# Side-chain changes in a nanobody directed at a DUF6318 protein

## Sequences and site

The target is a DUF6318 domain-containing protein from Promicromonosporaceae, possibly one domain of it: MLAAVAMMVAAGCTSDAGTPLAGPHSSAPASASAPEPSPTPSRVVVKPTRPDAMDDDGPAGAEAAAVYFLALDPYMQATGDTAEFEAMSHDVCTFCSARIDQAKMIMEMGDVFTGGEIVVDILHTYRQDVPTGIWPIDIEVREERSTIMTPDGVLAFENDAGTNLARVEVARREGRWVVINVANAPGQ

The starting binder is a nanobody of 124 residues: QVQLVESGGGLVQAGGSLRLSCAASRRTFSKFPMAWFRQAPGKEREFVAKISKDGGTTTYGDSVKGRFTISRDNAEYLVYLQMDSLKPEDTAVYYCAAIRPYFTGISVKLVAYWGQGTQVTVSS

Co-folded model of the target and the binder:
Amino acid sequence: MLAAVAMMVAAGCTSDAGTPLAGPHSSAPASASAPEPSPTPSRVVVKPTRPDAMDDDGPAGAEAAAVYFLALDPYMQATGDTAEFEAMSHDVCTFCSARIDQAKMIMEMGDVFTGGEIVVDILHTYRQDVPTGIWPIDIEVREERSTIMTPDGVLAFENDAGTNLARVEVARREGRWVVINVANAPGQ
Amino acid sequence: QVQLVESGGGLVQAGGSLRLSCAASRRTFSKFPMAWFRQAPGKEREFVAKISKDGGTTTYGDSVKGRFTISRDNAEYLVYLQMDSLKPEDTAVYYCAAIRPYFTGISVKLVAYWGQGTQVTVSS
Repeated sequence: MLAAVAMMVAAGCTSDAGTPLAGPHSSAPASASAPEPSPTPSRVVVKPTRPDAMDDDGPAGAEAAAVYFLALDPYMQATGDTAEFEAMSHDVCTFCSARIDQAKMIMEMGDVFTGGEIVVDILHTYRQDVPTGIWPIDIEVREERSTIMTPDGVLAFENDAGTNLARVEVARREGRWVVINVANAPGQ
Repeated sequence: QVQLVESGGGLVQAGGSLRLSCAASRRTFSKFPMAWFRQAPGKEREFVAKISKDGGTTTYGDSVKGRFTISRDNAEYLVYLQMDSLKPEDTAVYYCAAIRPYFTGISVKLVAYWGQGTQVTVSS
């Protein structure tokens, strides 16, 4: 069930509607005297910044890597820039490959991914498994609603806002953090 | 350019059988759920059958359930529609389609790529 759980974490969560980004639309019926940041702010997606804490090779670094990795996902879905997410993805991570594949498909179709911003809370960081070097980390992920719209404005997919419990497994390989797995955690 | 090529259409008597094939590129085949739609003269294009990327899940339109079977050959990049117990109302142009993988529905508006179509005519 890990693959199904991973797909639910990756694909299943949406943020609630009502984001405050709606104000700066192009056709101003009456006013638009206040300039908005150009271009349209709802399409500007900021790439997450790599945290300095990831230089730590212990649990603080592992936690920072998990949070950073998950924050990269909505950015990758919105922009198609898969480079950093791929670099942190271990080959065995089915959650990782599924998210990368979706991001590439969205770009190929010319569809538009919107929303999906997350807040990650660390619930518990387990002791590193010595033989594998893996740090298992239980997290709570709160995700905003996300949508995928076709170029013609048809809703292709919607994920409602929600909260999920997950386990992220990270390890250092060749001097960098990689994500081995992301799956739903059984009960918190 | 056409990325999906249907074949196997033709004229058949009611009660007969016909097998349609759809050839896809390796890239398209490996990334997309595949489907068949059909369009009879004067009617809207309607869903016939869908098969998941791995072949494990199939879905059928109510009017063809039990009579038609969709399958895929991942080694040859082919999708098949076996049509048995054909009726005159099955007469239509049949279209192969690649479906956006993040969409779970069967709407024509969410098809990523269409084939050119192949005519099936069922005579009484």

Residues are numbered sequentially along each chain, without an antibody numbering scheme. On the target, the starting site takes in a helix bearing Met105, Ile106, Glu108 and Met109, the loop residues Asp111 and Val154, and the strand residues Ile148 and Ala156. The binder meets this largely nonpolar surface with its CDR1 and CDR3 loops.

All structures are computed, and every effect comes from comparing predicted interfaces rather than from measurement. Each variant is built on and compared with the current lead, initially the starting binder.

## CDR3 contacts and a CDR2 position

Arg100Asn changes a CDR3 residue that packs against target Met109 and Asp111 and forms a salt bridge with the latter. Introduced into this binder, it is a large setback for predicted binding. No reliable pose emerges. Asparagine is short and uncharged, so the loss of the ion pair is a likely cause.

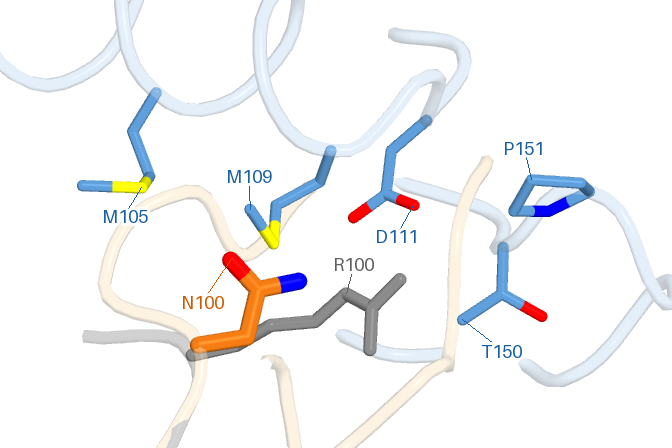
Binder Arg100Asn is overlaid on the earlier pose near target Met105, Met109 and Asp111, with the old side chain gray, the new one orange and target residues blue. Here and below, any dashes link polar atoms that lie close in one sampled model; the text goes by what most predictions agree on, which may be fewer bonds.

Thr57Ser removes a methyl group from a CDR2 residue with no stable target contact. The model indicates that it leaves the interface essentially intact. Serine makes no lasting contact either, which probably explains the indifference. The starting binder remains the lead.

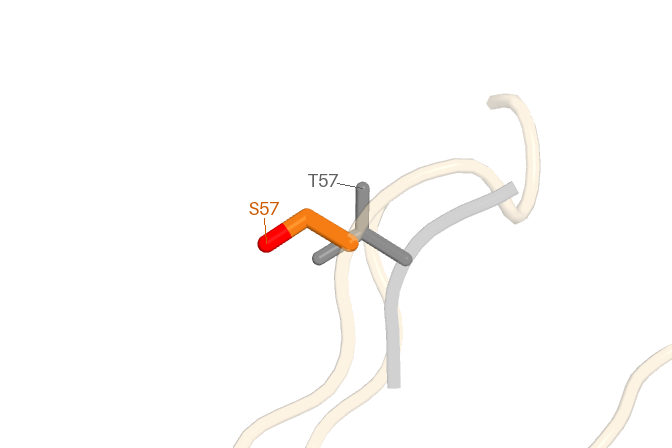
Binder Thr57Ser is shown with no target residue close enough to be drawn.

Lys109Arg and Tyr113Arg come together in CDR3. The lysine lies against target Val154, while the tyrosine hydrogen-bonds to target Glu108 and rests on Met109. The predicted grip of this variant loosens, and its pose is uncertain. Arginine keeps the charge at 109 but replaces an aromatic ring at 113; either change could be responsible.

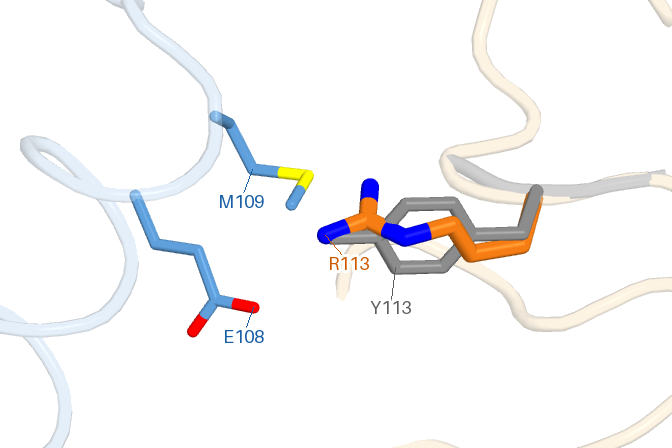
Binder Tyr113Arg is overlaid on the earlier pose beside target Glu108 and Met109.

Ala112Leu enlarges a CDR3 residue whose methyl group touches target Met109. The change is expected to make the nanobody bind much worse. The variant cannot be placed with confidence, and the long, branched leucine may need more room than the methionine leaves.

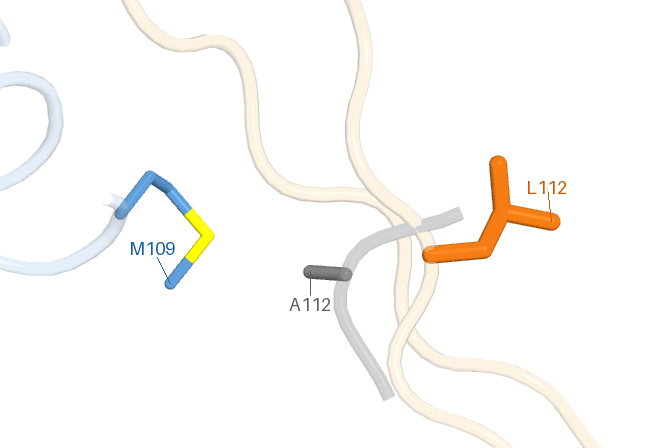
Binder Ala112Leu is overlaid on the earlier pose beside target Met109.

Lys109Ala and Tyr113Asn shorten the CDR3 side chains that meet target Val154 and the target Glu108/Met109 pair, respectively. Together they are a setback for predicted binding. No dependable pose results. Both remove nonpolar surface, which may matter, although their effects cannot be separated.

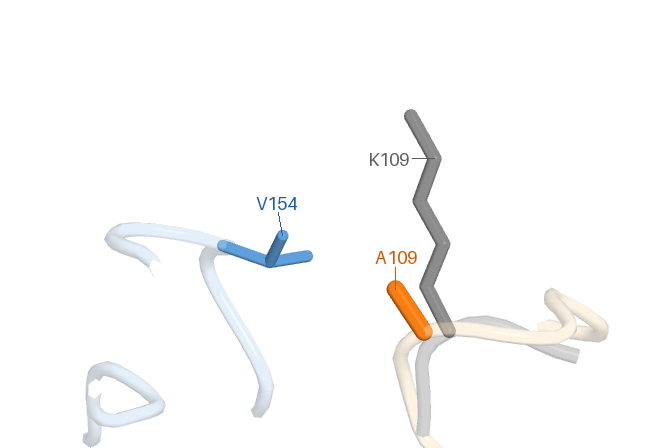
Binder Lys109Ala is shown with target Val154.

Leu110Phe changes a CDR3 residue lying across target Val154 and Ala156. In the model it weakens the interface, and the binder's position becomes uncertain. Both side chains are hydrophobic, so the larger, rigid ring is presumably a poorer fit for shape. The starting binder is still the lead.

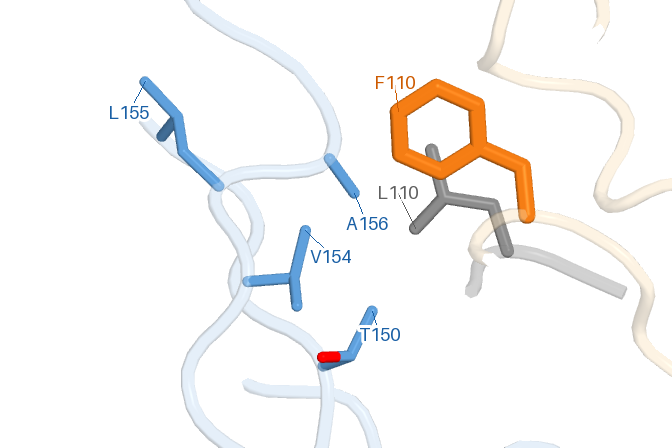
Binder Leu110Phe is shown with target Thr150, Val154, Leu155 and Ala156.

## CDR1 and the central stretch of CDR3

Ser30Leu in CDR1 accompanies Thr104Asn in CDR3; neither original residue has a persistent target contact. The predicted grip tightens greatly, and this variant becomes the current lead. The pose shifts, yet neither new side chain settles against the target. Direct contacts therefore do not explain the gain. An effect on loop conformation is possible, but cannot be assigned to either change.

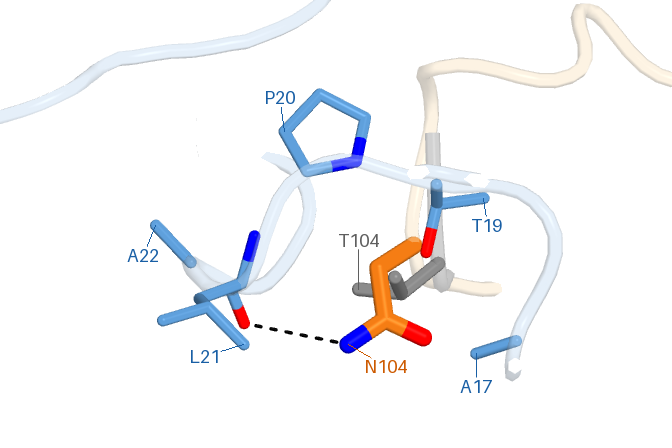
Binder Thr104Asn is shown with the old binder overlaid on the new pose, near target Ala17, Thr19, Pro20, Leu21 and Ala22.

Gly105Arg adds a long, charged side chain at a CDR3 position without stable target contact. It is predicted to make the nanobody bind much worse, and the lead is unchanged. The arginine hydrogen-bonds to the backbone of target Leu155 in a shifted pose. In this particular loop sequence, accommodating it may cost more than the new bond returns.

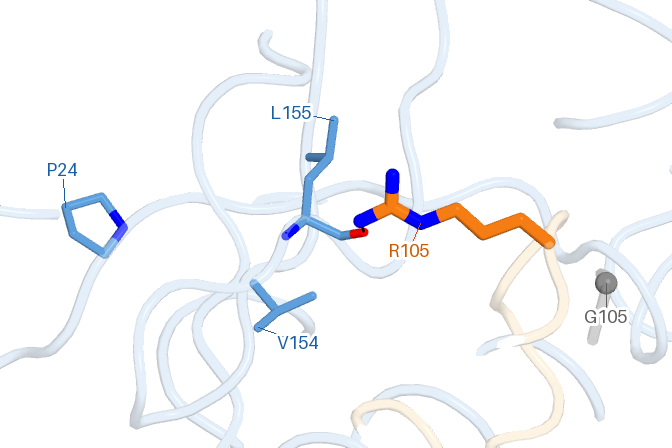
Binder Gly105Arg is shown with target Pro24, Val154 and Leu155.

Phe32Ser and Tyr102Leu replace two aromatic residues. The CDR1 phenylalanine covers target Met105 and Met109. The CDR3 tyrosine packs among target Met105, Ile106, Asp111, Ile148 and Ala156 and hydrogen-bonds to Asp111. The pair is a large setback for predicted binding and yields no trustworthy pose. Losing both rings and the tyrosine hydroxyl probably hollows out the center of the interface, though the share of each change is unknown.

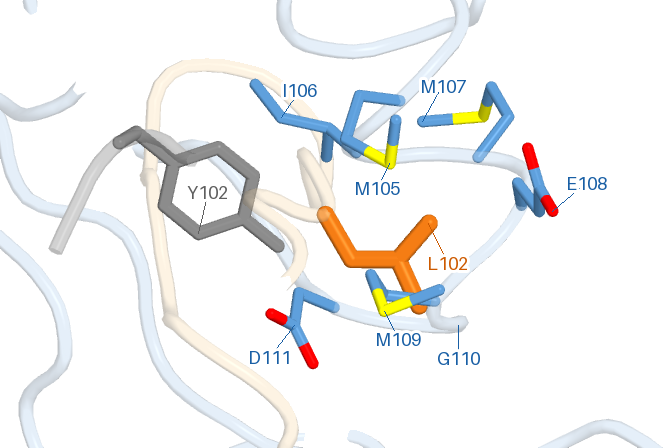
Binder Tyr102Leu is overlaid on the earlier pose near target Met105, Ile106, Met109 and Asp111.

Lys109Glu reverses the charge of the CDR3 residue lying against target Val154. The model indicates that it severely weakens the interface. The binder adopts a different pose, with the glutamate only grazing target Ala22 and Gly23. Glutamate offers less hydrocarbon to the valine, and its negative charge may suit this acidic target poorly.

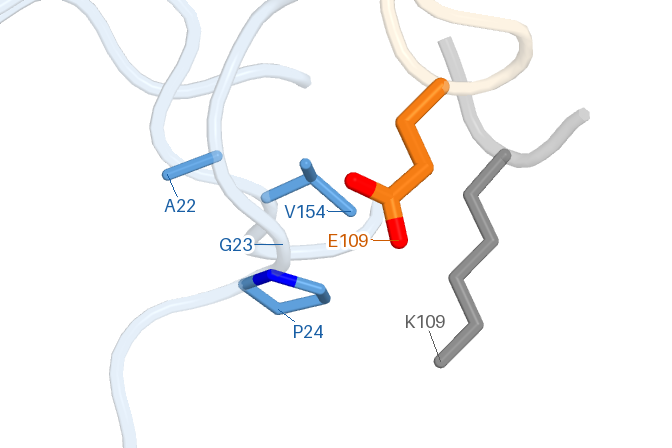
Binder Lys109Glu is shown with target Ala22, Gly23, Pro24 and Val154.

Phe103Ala removes a CDR3 ring that, in the current lead, only brushes target Ala156. The predicted grip tightens, and the change is carried forward. Alanine also touches Ala156 only lightly, but the pose shifts. Binder Tyr102 gains contact with target Gln102, and binder Asn104 forms a backbone-to-backbone hydrogen bond with target Ala156. Meanwhile, binder Lys31 leaves target Met105 and binder Leu110 leaves target Val154. Removing the ring plausibly lets the loop settle against the target strand.

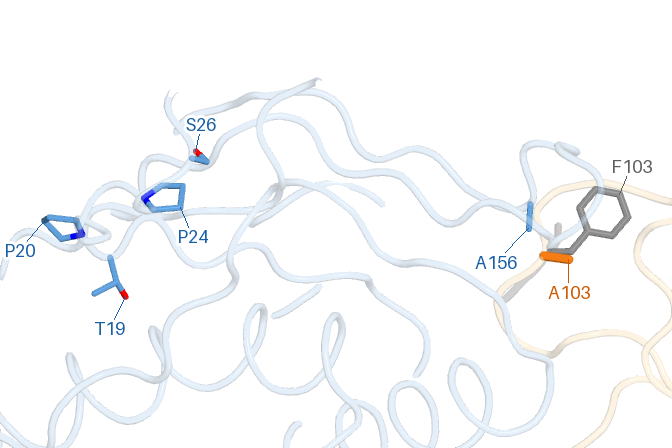
Binder Phe103Ala is shown with target Thr19, Pro20, Pro24, Ser26 and Ala156.

## The flanks of CDR3 and neighboring loop positions

Arg100Tyr and Tyr113Phe alter both ends of CDR3. The arginine pairs with target Asp111 and touches Met109, and the tyrosine bonds to target Glu108 and also touches Met109. The changes are expected to make the nanobody bind much worse. No reliable pose is found. Both polar interactions are forfeited, and the result with Arg100Asn makes the salt bridge the stronger suspect.

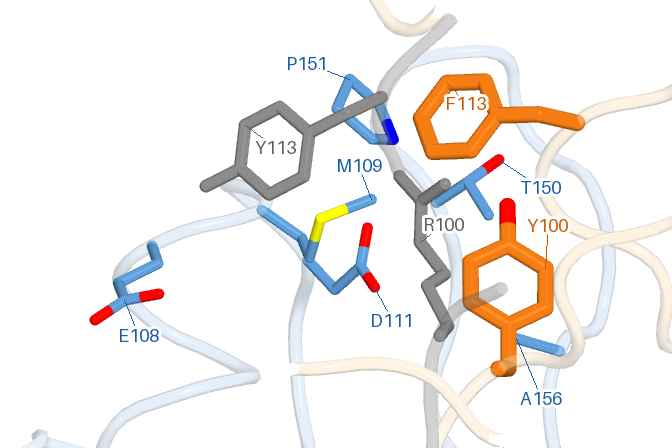
Binder Arg100Tyr and Tyr113Phe are shown with target Glu108, Met109, Asp111 and Thr150.

Thr28Gly removes a CDR1 side chain that has no steady contact with the target. It is a neutral change for predicted binding and is not retained. Although the pose shifts, glycine also stays clear of the target, suggesting that this side chain contributes little.

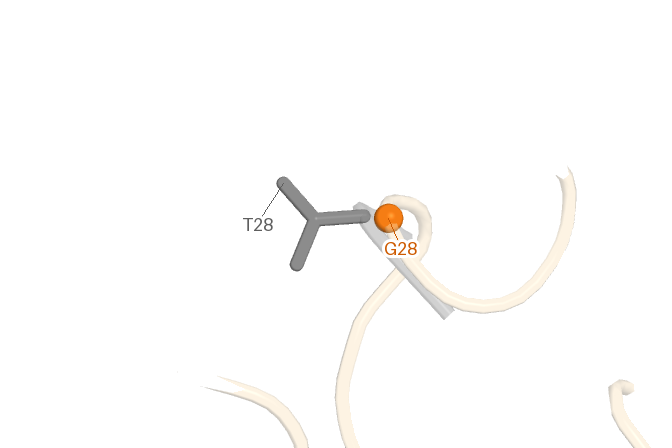
Binder Thr28Gly is shown with no target residue near enough to be drawn.

Arg100Lys keeps the positive charge on the CDR3 residue that meets target Met109 and Asp111. The model indicates that it greatly weakens the interface, leaving the pose unresolved. Charge alone thus seems insufficient. Arginine's flat guanidinium group can donate hydrogen bonds to both oxygens of a carboxylate while packing against its neighbors, a geometry that lysine cannot reproduce.

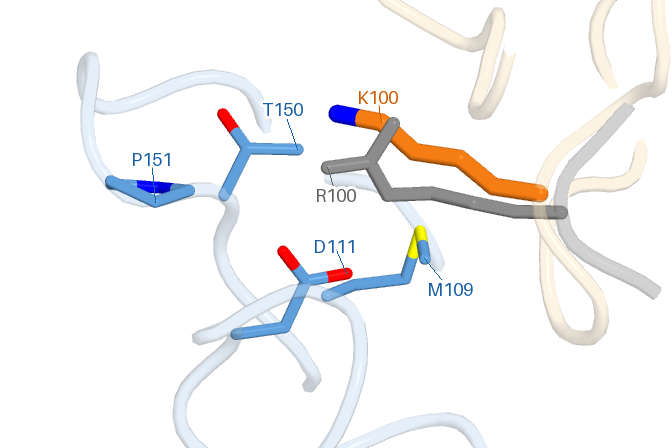
Binder Arg100Lys is overlaid on the earlier pose near target Met109, Asp111, Thr150 and Pro151.

Ala112Val and Tyr113Phe change adjacent CDR3 residues that both touch target Met109, the tyrosine also bonding to target Glu108. The predicted grip loosens, so the lead stands. In a shifted pose, the valine still meets Met109, but the phenylalanine has no stable contact. Binder Lys31 exchanges a salt bridge with target Asp101 for packing on target Met105, while binder Asn104 and Leu110 gain contact with target Phe157 and Val154, respectively. Branching at 112, the missing hydroxyl at 113, or both may displace the ring.

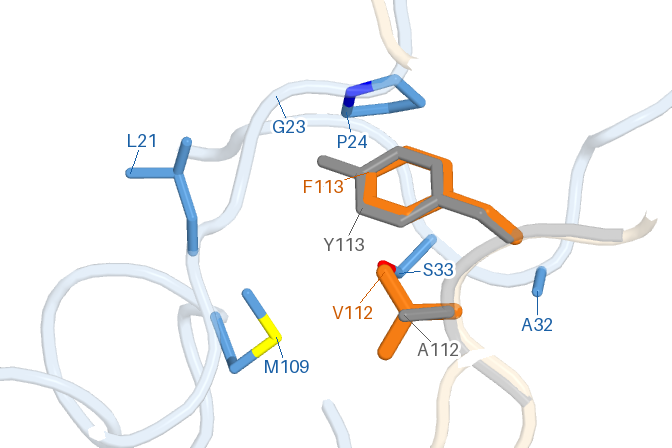
Binder Ala112Val and Tyr113Phe are shown with the old binder overlaid on the new pose, near target Leu21, Gly23, Pro24 and Met109.

Ala112Pro places a ring at the CDR3 position touching target Met109. The nanobody is expected to bind about the same, and the change is not kept. Proline preserves the contact, perhaps because it is more compact than leucine. Binder Arg27 gains a salt bridge with target Glu108, and binder Lys31 and Phe32 gain packing on target Met105 and Met109, respectively. These gains appear to balance the loss of two links, from binder Lys31 to target Asp101 and from binder Tyr113 to target Glu108.

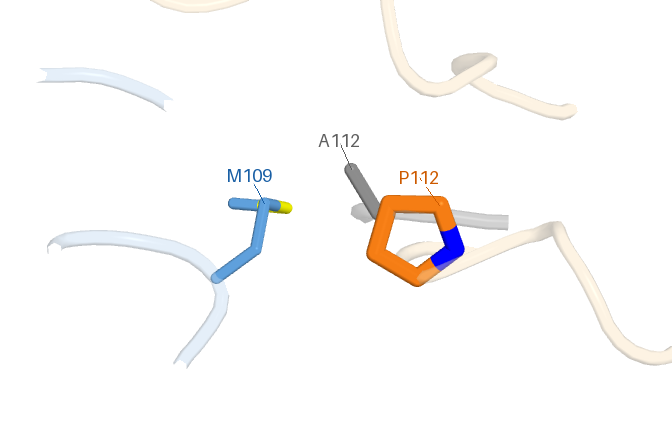
Binder Ala112Pro is shown with target Met109.

Arg100Val and Lys109Phe make two charged CDR3 residues hydrophobic. The arginine contacts target Met109 and Asp111, and the lysine target Val154. The combination is a large setback for predicted binding, with no credible pose. Valine cannot pair with the aspartate, which could suffice to explain the result, so little can be said about phenylalanine at 109.

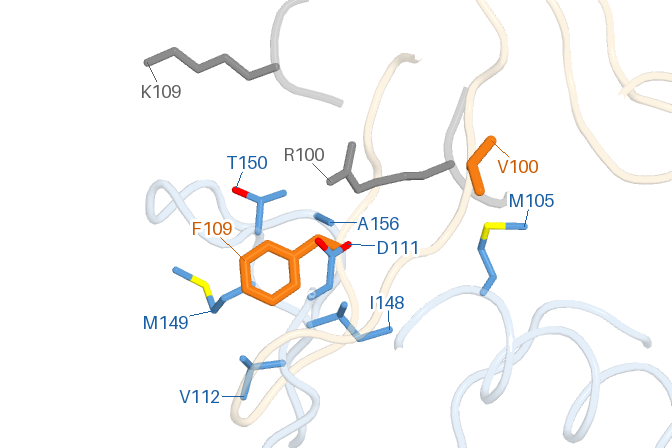
Binder Arg100Val and Lys109Phe are overlaid on the earlier pose near target Met105, Asp111, Ile148, Thr150 and Ala156.

Ile99Val and Gly105Arg change two CDR3 residues without stable target contacts. In the model they strengthen the interface, and both are carried forward. The pose shifts, with the arginine lying against target Leu155 and Ala156 and the valine making no lasting contact. Binder Arg27 gains a salt bridge with target Glu108, and binder Phe32 gains packing on target Met109. Binder Lys31 trades its salt bridge with target Asp101 for contact with Met105. Gly105Arg fared badly in the earlier lead, so Phe103Ala, Ile99Val or both may allow the loop to accommodate it. Neither change in this pair can be credited alone.

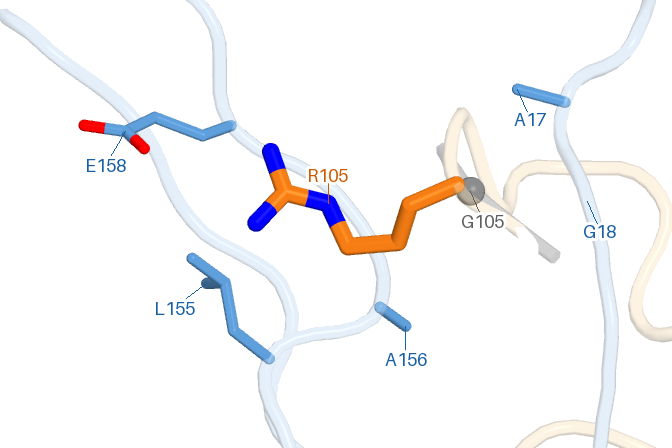
Binder Gly105Arg is shown with the old binder overlaid on the new pose, near target Ala17, Gly18, Leu155, Ala156 and Glu158.

## The interface as a whole

The best design carries Ser30Leu, Ile99Val, Phe103Ala, Thr104Asn and Gly105Arg. Its interface is confidently modelled, and it is predicted to bind far better than the starting binder.

Its sequence is: QVQLVESGGGLVQAGGSLRLSCAASRRTFLKFPMAWFRQAPGKEREFVAKISKDGGTTTYGDSVKGRFTISRDNAEYLVYLQMDSLKPEDTAVYYCAAVRPYANRISVKLVAYWGQGTQVTVSS

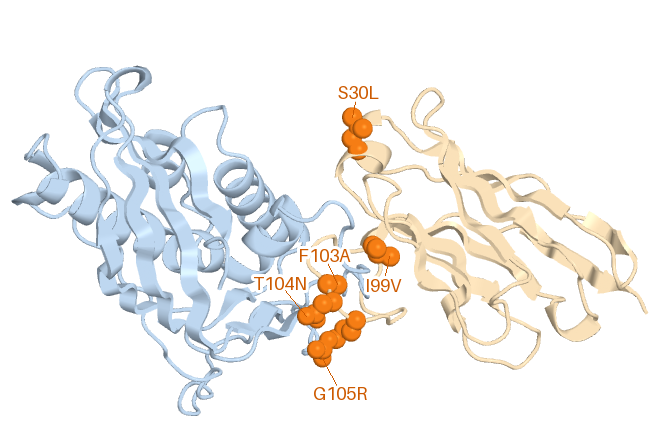
The final complex is shown with the target pale blue, the binder pale orange and the side chains that differ from the start as orange spheres.

At target Asp111, the predictions favor arginine specifically at binder position 100; every variant replacing it fares much worse, even with lysine. They also favor keeping the aromatic pair of binder Phe32 and Tyr102 over the target helix around Met105, with the tyrosine bonding to Asp111, although these two were changed only together. Beside target Met109, binder position 112 suits a compact residue, alanine or proline. Tyrosine is the safer choice at binder 113, but it was never changed alone, and its bond to target Glu108 can be lost without a net predicted cost.

Along target residues 154 to 158, the predictions favor lysine at binder 109, leucine at 110 and a small residue at 103. In that setting, binder Asn104 hydrogen-bonds to the backbone of target Ala156 and Glu158 and packs against Phe157. Binder Arg105 fits against target Leu155 and Ala156, but is supported only alongside Val99 and Ala103. The predictions argue against replacing the binder's Arg100, stripping both of its central aromatic rings, or introducing glutamate at 109, phenylalanine at 110 or leucine at 112.